# Side-chain changes in a minibinder against a thioredoxin domain-containing protein

Our target was a thioredoxin domain-containing protein from Sordariales.

Target sequence: MPVKTLTSDEVKRVLNERDHLAVVHCFTSNSDEKPIKAIMTQWASKYPEAAFYTLNLAESQDIVKSLDIEDSDSRFLVLRDGKKIGSVHCAKVAEEGQINLAEGEVRWLLGREEE

Starting minibinder: HLSIDEKIDKLIKKLSKRLSDLIDIGVDYYKNKIEKLKKDGDDKGLNEVVDKIADGVFDVLEDTFEKKIPLNEKVKQKIKNKIKDMAREKIKKQ

Backbone model:
């Protein structure tokens, strides 16, 4: 199944969901949005403990402020119970292993109990 | 009490497993290129690959670093140099 792109209202529900581990790719117009979304569909099978979503930063300014993230740079957010536990810069798939490195850090964040 | 260098060393040590895992991913990504460059004795090419791995690892962890230490250009470069050293060690063992 394809990874869901969240609306602003849907992000608020995800942020308030208890016992919820989520990975959200926040994209801009300069991001490899569709290729990254396809890769995240594979990650959703590989990491069934987490829910996977995408989010257009241009359409989600309230969330940008609430999560204290840069609105000009695409990234994965890892959220537990609506709180940001980590942020991983990633805009491109084919650039020098960027997506491979991003998956590595996302895996760390998903497996960490506490820092 | 800690100098900036001591803070960086403590941060690198605290994140050593995380860094090691990410550097392994980077080395694996460039595995075939690294093998060729080693066979050819192309030290300049190997340094270029090390730089790319360190830049990528730094970019992925930048937000994590920034939470723990203010990142000016001097601090960024010092952290990248530590990552480069770790990558060189892994490439040598490959």
């Amino acid at each position: 199944m394809p990874v869901k792109t969240l609306t602003s209202d849907e992000v608020k529900r995800v942020l308030n969901e208890r016992d919820h581990l989520a990975v959200v790719h926040c994209f801009t117009s300069n991001s490899d949005e569709k290729p990254i979304k396809a890769i995240m569909t594979q990650w959703a099978s590989k990491y069934p403990e987490a829910a996977f979503y995408t989010l257009n930063l241009a359409e989600s300014q309230d969330i940008v402020k609430s999560l204290d993230i840069e609105d000009s740079d695409s990234r994965f957010l890892v959220l537990r119970d609506g709180k940001k536990i980590g942020s991983v810069h990633c805009a491109k798939v084919a650039e020098e292993g960027q997506i491979n490195l991003a998956e590595g850090e996302v895996r760390w964040l998903l497996g960490r109990e506490e820092e | 009490h800690l100098s900036i260098d001591e803070k960086i060393d403590k941060l690198i040590k605290k994140l050593s497993k995380r860094l090691s895992d990410l550097i392994d991913i980077g080395v694996d990504y460039y595995k075939n290129k690294i093998e060729k460059l080693k066979k050819d004795g192309d030290d300049k090419g190997l340094n270029e690959v090390v730089d790319k791995i360190a830049d990528g690892v730094f970019d992925v962890l930048e937000d994590t670093f920034e939470k723990k230490i203010p990142l000016n250009e001097k601090v960024k470069q010092k952290i990248k140099n530590k990552i480069k050293d770790m990558a060189r060690e892994k490439i040598k063992k490959q």

All structures and outcomes here were predicted rather than measured, and real binding may differ.

## p.Asp21Tyr/p.Ile25Gly

We began with p.Asp21Tyr/p.Ile25Gly, which was predicted to bind far worse than the starting design, our baseline. In the binder's first helix, Asp21 had hydrogen-bonded to target Trp108, while Ile25 had rested against target Asn100 and Leu101. The candidate could not be placed reliably. Glycine removes packing surface and destabilizes helices, a plausible cause, but this pair could not separate the two changes.

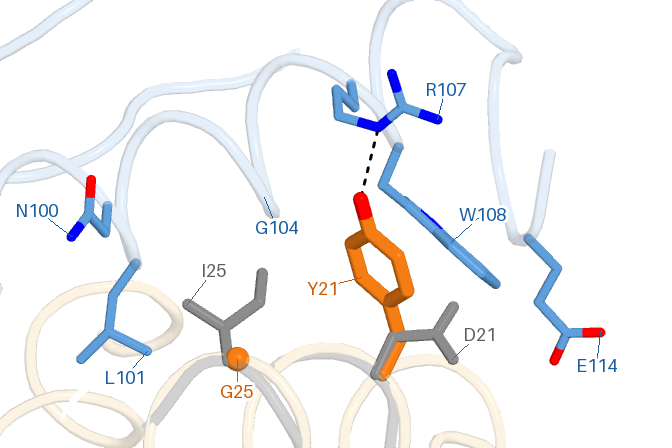
The p.Asp21Tyr/p.Ile25Gly changes near target Asn100, Leu101 and Trp108, with old side chains in gray, new ones in orange and target residues in blue. These views use one predicted model apiece and draw its polar contacts as dashes; some don't hold up in repeat predictions, and the text doesn't count them.

## p.Arg18Phe/p.Leu22Tyr

The candidate p.Arg18Phe/p.Leu22Tyr ranked far worse than the baseline. Binder Arg18 had formed a salt bridge with target Glu105 and leaned on Trp108. One turn along, binder Leu22 had fitted against target Leu101, Gly104 and Glu105. No trustworthy pose emerged, perhaps because one ring erased a charge pair and the other crowded a close fit.

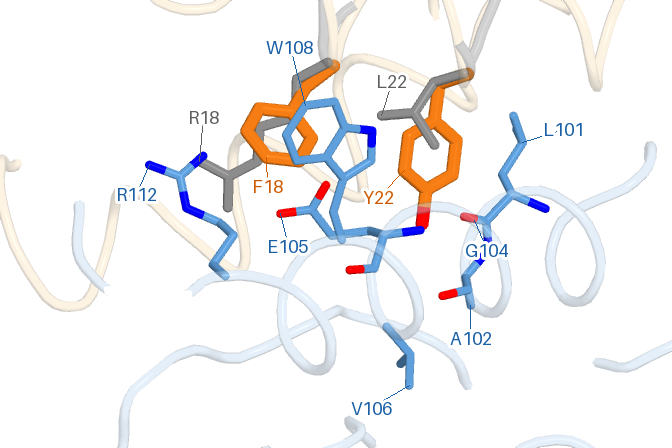
The p.Arg18Phe/p.Leu22Tyr candidate laid onto the baseline pose, beside target Leu101, Glu105 and Trp108.

## p.Lys52Glu/p.Leu61Phe

In the second helix, p.Lys52Glu/p.Leu61Phe was predicted to weaken binding greatly. Binder Lys52 had paired with target Glu96, and binder Leu61 had touched target Glu105. The new arrangement was uncertain, but reversing the charge would have set two acids side by side, and phenylalanine may have been too bulky.

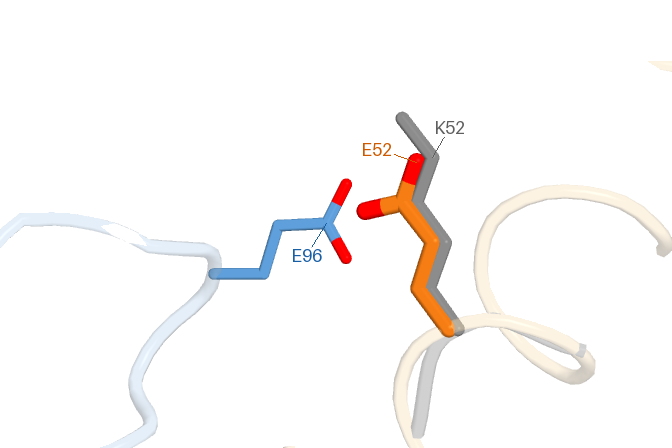
The p.Lys52Glu change beside target Glu96, with the candidate laid onto the baseline pose.

## p.Arg18Ala/p.Ile25Lys

The pair p.Arg18Ala/p.Ile25Lys was predicted to be strongly deleterious. Without a dependable pose, we could only reason from the old contacts. Alanine could not keep the binder's salt bridge to target Glu105, and lysine brought a charge to where binder Ile25 had covered the target's hydrophobic Leu101.

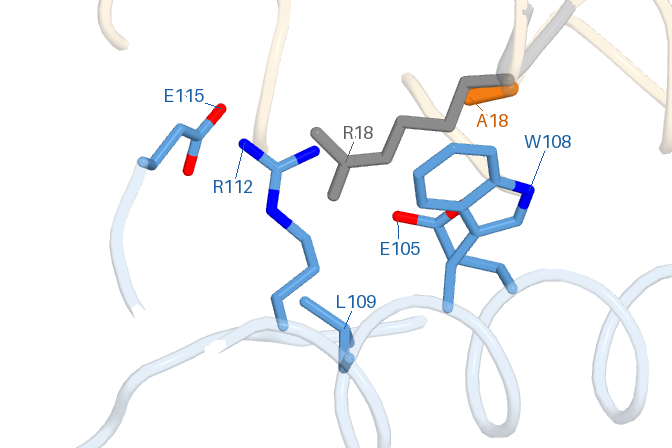
The p.Arg18Ala change laid onto the baseline pose, near target Glu105 and Trp108.

## p.Val57Glu/p.Lys67His

With p.Val57Glu/p.Lys67His, the design ranked far worse. In the binder's second helix, Val57 had only grazed target Leu101, and Glu57 did the same. Binder Lys67 had brushed target Ile85, whereas His67 found no lasting partner. These small differences did not explain so large a drop, although a carboxylate beside a leucine may have been costly.

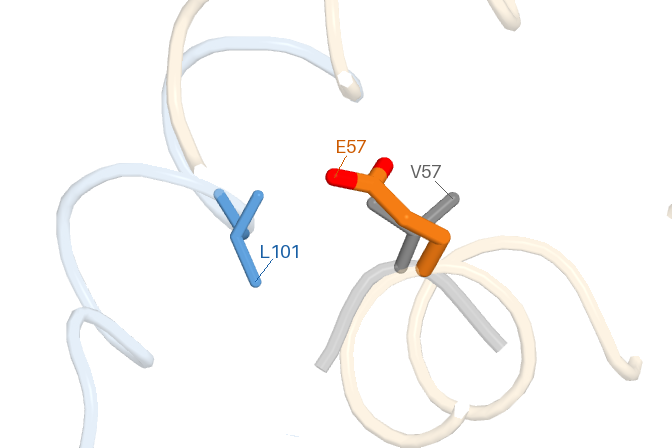
The p.Val57Glu change next to target Leu101.

## p.Leu22Met/p.Ile25Leu

Next came p.Leu22Met/p.Ile25Leu, predicted to bind much worse than the baseline. Both original binder residues had met target Leu101, and both replacements were hydrophobic, yet the candidate had no well-defined position on the target. That suggested that side-chain shape mattered at one or both sites.

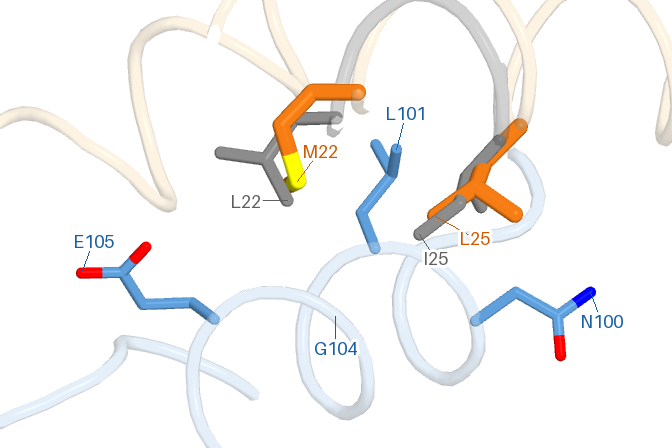
The p.Leu22Met/p.Ile25Leu changes with target Asn100, Leu101, Gly104 and Glu105.

## p.Arg18Leu/p.Leu22Tyr

The combination p.Arg18Leu/p.Leu22Tyr was predicted to weaken binding severely. Its docking was unresolved. Like phenylalanine and alanine before it, leucine could not replace the charge that binder Arg18 offered target Glu105. But each had come with a second change, here a tyrosine that may not have fitted against target Gly104.

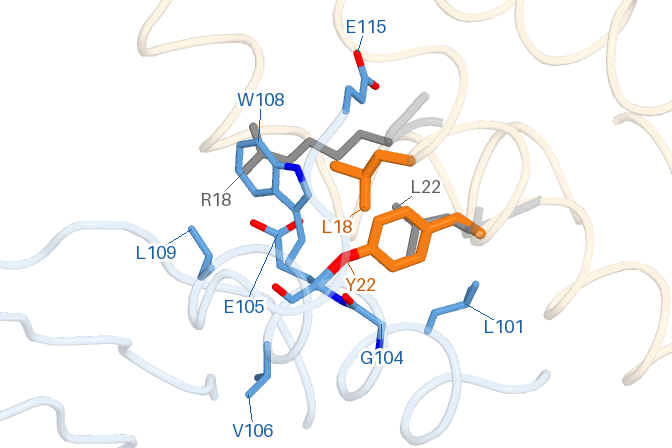
The p.Arg18Leu/p.Leu22Tyr changes near target Gly104, Glu105 and Trp108.

## p.Lys52Trp/p.Asp63Asn

The candidate p.Lys52Trp/p.Asp63Asn ranked much worse. Binder Trp52 made no persistent contact where lysine had paired with target Glu96. Binder Asn63 still touched target Ser87, but lacked the aspartate's hydrogen bond to it and its salt bridge to target Arg75. Giving up these charge pairs was a likely cause, and the starting design remained the baseline.

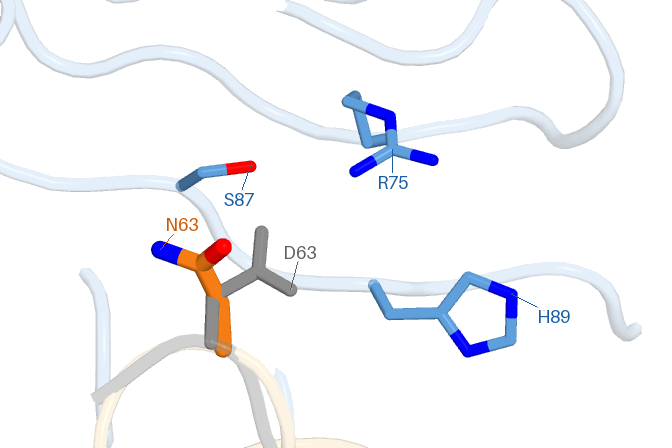
The p.Asp63Asn change with target Arg75, Ser87 and His89.

## p.Asp21Tyr/p.Tyr30Phe

In the first helix, p.Asp21Tyr/p.Tyr30Phe was predicted to bind better. Binder Tyr21 traded the aspartate's hydrogen bond to target Trp108 for one to the backbone of target Gly104, and lay against Gly104, Trp108 and Glu113. Glycine's lack of a side chain probably left room for the ring. Binder Phe30 settled against target Glu96, which tyrosine had only skimmed.

Elsewhere, binder Asp59 gained a hydrogen bond to target His89, and binder Val57 met target Leu101 as binder Leu22 left it. Neither change could claim sole credit, and both entered the new baseline. Since Tyr21 was acceptable here, suspicion for our first candidate fell on Gly25.

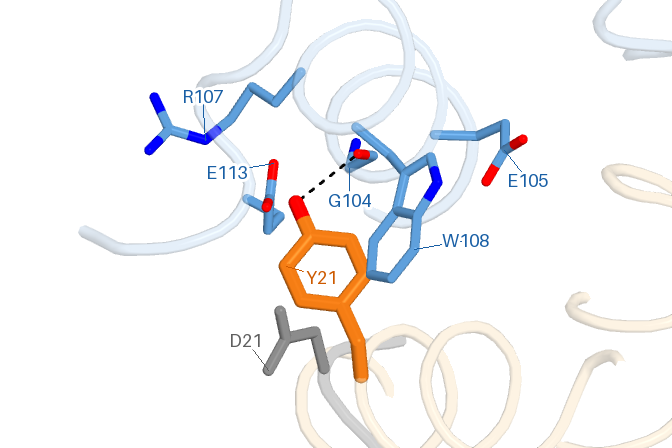
The p.Asp21Tyr change among target Gly104, Trp108 and Glu113.

## p.Asp59Gly/p.Leu61Ile

Against this new baseline, p.Asp59Gly/p.Leu61Ile was predicted to be deleterious. Binder Asp59 had hydrogen-bonded to target His89, Gln98 and the backbone of Ala91, while glycine hardly reached His89. Binder Ile61 kept only a faint touch on target Glu105, and binder Glu62 lost its hydrogen bond to target His89. The loss of this polar network probably contributed.

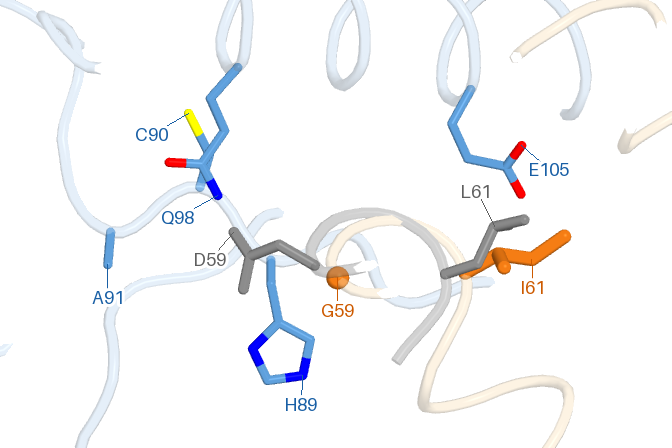
The p.Asp59Gly/p.Leu61Ile changes with target His89, Ala91, Gln98 and Glu105.

## p.Val60Phe/p.Asp63Gln

The pair p.Val60Phe/p.Asp63Gln was predicted to bind far worse. Binder Val60 had nestled among target Val88, Leu101, Ala102 and Glu105, where a strand met a helix. No reliable pose was found. Phenylalanine may have overfilled that space, and neutral glutamine could not preserve the salt bridge from binder Asp63 to target Arg75.

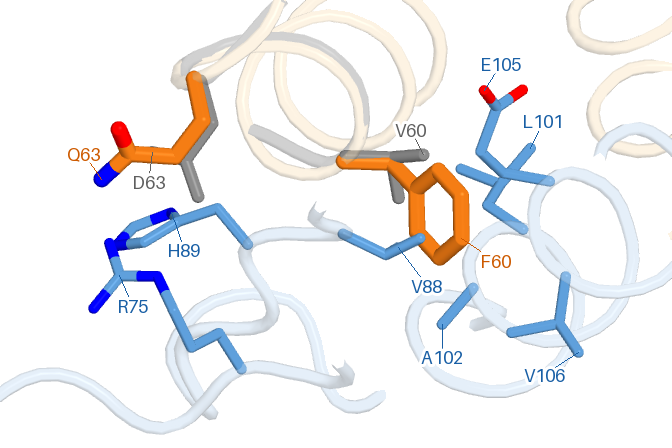
The p.Val60Phe/p.Asp63Gln candidate laid onto the baseline pose, near target Arg75, Val88, Leu101 and Glu105.

## p.Asp59Gly/p.Leu61Val

The candidate p.Asp59Gly/p.Leu61Val ranked worse. Binder Gly59 again lacked the aspartate's hydrogen bonds, and Val61 had no stable contact where leucine had reached target Glu105. Binder Leu22 also shifted from target Gly104 and Glu105 to Leu101. The shared glycine could account for both Gly59 outcomes, although valine and isoleucine also suit helices less well than leucine.

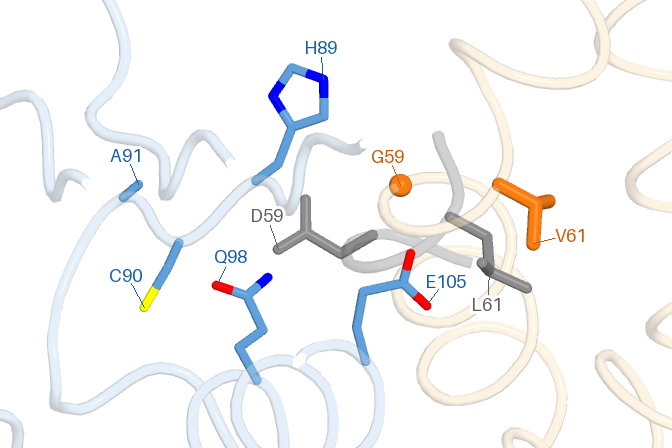
The p.Asp59Gly/p.Leu61Val changes beside target His89, Gln98 and Glu105.

## p.Gly26Met/p.Leu37Ala

The combination p.Gly26Met/p.Leu37Ala was predicted to strengthen binding. In the binder's first helix, Gly26 had scarcely reached target Leu101, whereas methionine lay against both Gly97 and Leu101. Binder position 37 had no sustained target contact before or after.

Binder Asp59 gained a salt bridge to target Arg75 and a hydrogen bond to the His89 backbone. Binder Leu22 left target Gly104 and Glu105 for Leu101, which binder Val57 released. Methionine plausibly filled a gap and steadied the helix, though it was not tested alone. Both changes were carried into the baseline.

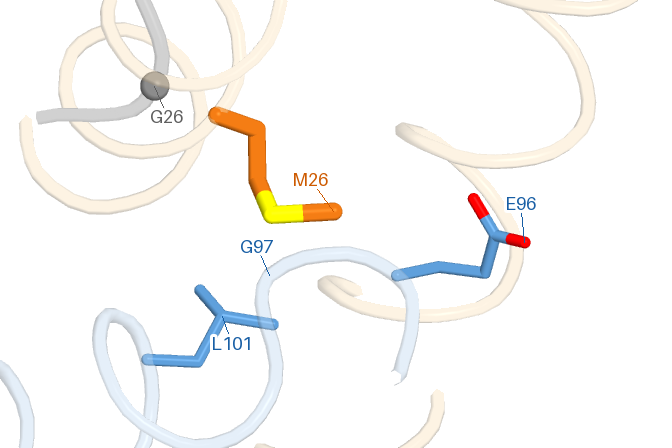
The p.Gly26Met change with target Glu96, Gly97 and Leu101.

## p.Ile25Gly/p.Asp51Ser

On that baseline, p.Ile25Gly/p.Asp51Ser was predicted to be highly deleterious. Binder Gly25 made a backbone hydrogen bond to target Asn100, but the isoleucine's packing against Asn100 and Leu101 was gone. Binder Phe30 and Lys52 also lost their packing against target Glu96. Since neither residue at binder position 51 engaged the target, glycine was the likelier cause.

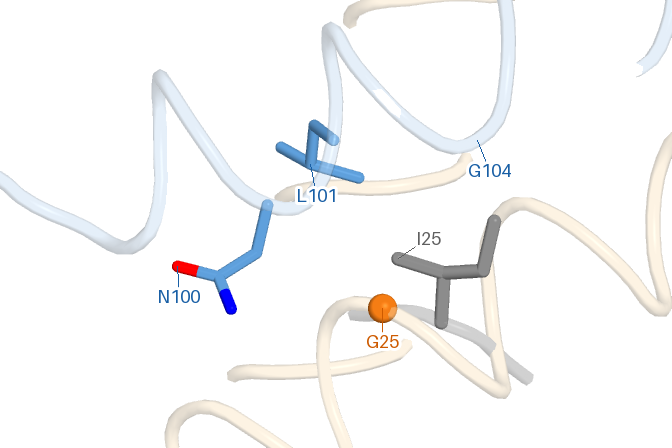
The p.Ile25Gly change near target Asn100, Leu101 and Gly104.

## p.Lys17Trp/p.Leu22Asn

With p.Lys17Trp/p.Leu22Asn, the design ranked far worse. Binder Trp17 kept the lysine's contact with target Trp108 and added Glu113, but binder Tyr21 lost its packing against both. Binder Asn22 still met target Leu101, now with a polar side chain, and binder Asp59 lost its bridge to target Arg75. The binder's rings may have competed for one surface, and asparagine probably suited Leu101 poorly.

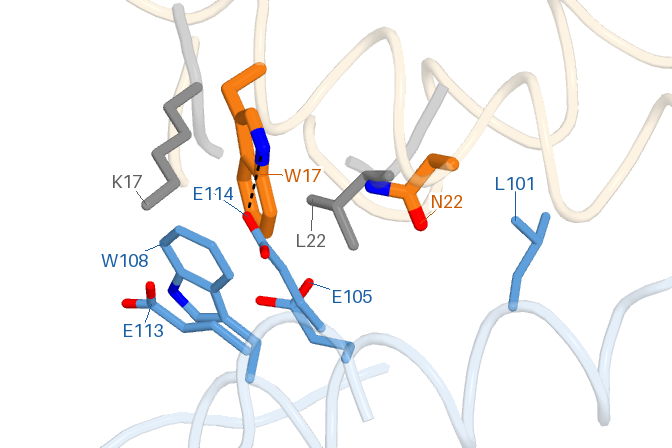
The p.Lys17Trp/p.Leu22Asn changes with target Leu101, Trp108 and Glu113.

## p.Tyr29Asn/p.Asp59Phe

The pair p.Tyr29Asn/p.Asp59Phe was predicted to weaken binding sharply. Binder Tyr29 had covered the target loop at Glu96 and Gly97, which the shorter asparagine only brushed. Binder Phe59 lay against target His89 and Gln98, but gave up the Arg75 salt bridge and the bond to the His89 backbone. Binder Tyr21 also lost much of its hold, suggesting a disturbance across the interface.

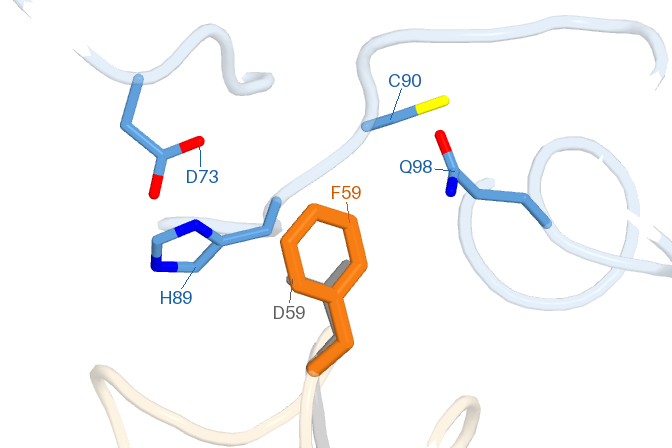
The p.Asp59Phe change near target His89 and Gln98, with the old binder laid onto the new pose.

## p.Lys17Arg/p.Tyr21Trp

The candidate p.Lys17Arg/p.Tyr21Trp was predicted to bind worse than the baseline. Binder Arg17 stayed on target Trp108 and added a salt bridge to Glu113. Binder Trp21 kept the tyrosine's contacts and also reached target Arg107. These gains did not explain the outcome, though binder Ile25 did lose its packing against target Leu101.

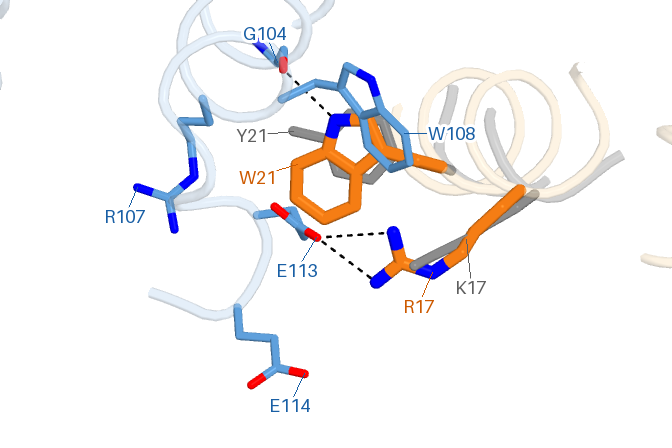
The p.Lys17Arg/p.Tyr21Trp changes among target Gly104, Arg107, Trp108 and Glu113.

## p.Asp21Tyr/p.Gly26Met/p.Tyr30Phe/p.Leu37Ala

The best design overall carried p.Asp21Tyr/p.Gly26Met/p.Tyr30Phe/p.Leu37Ala. It ranked far better than the start, with a confidently predicted interface.

Its sequence was: HLSIDEKIDKLIKKLSKRLSYLIDIMVDYFKNKIEKAKKDGDDKGLNEVVDKIADGVFDVLEDTFEKKIPLNEKVKQKIKNKIKDMAREKIKKQ

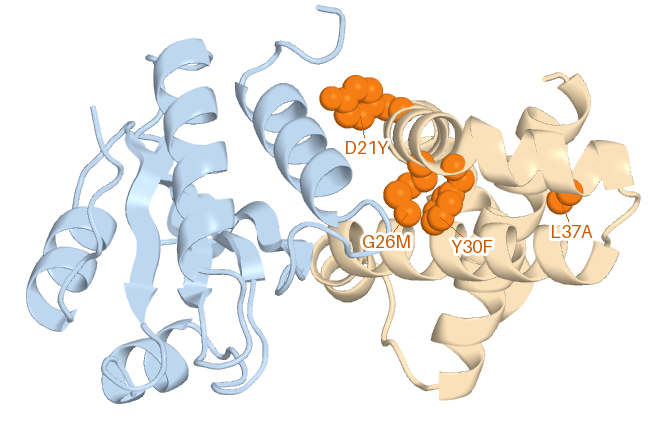
The whole final complex, with the target in pale blue, the binder in pale orange and side chains that differ from the start as orange spheres.

So what did this target want? The predictions favored closely fitting hydrophobic side chains around target Leu101, supplied by binder Leu22, Ile25, Met26 and Val60. On either side they favored aromatic rings: binder Tyr21 against target Trp108, hydrogen-bonded to the Gly104 backbone, and binder Tyr29 and Phe30 on the target's Glu96 loop.

They also favored complementary charges. Binder Arg18 and Lys52 paired with target Glu105 and Glu96, respectively. Binder Asp59 engaged target Arg75 and the His89 backbone, while binder Asp63 ended up paired with target Lys84.

Because changes came in pairs, the warnings about single positions remained inferences. The predictions disfavored candidates that removed those charges, put glycine or polar residues into the patch around target Leu101, shortened binder Tyr29, or placed large rings at binder positions 17, 22 or 60. They favored keeping the fit around target Leu101 over adding contacts at the rim.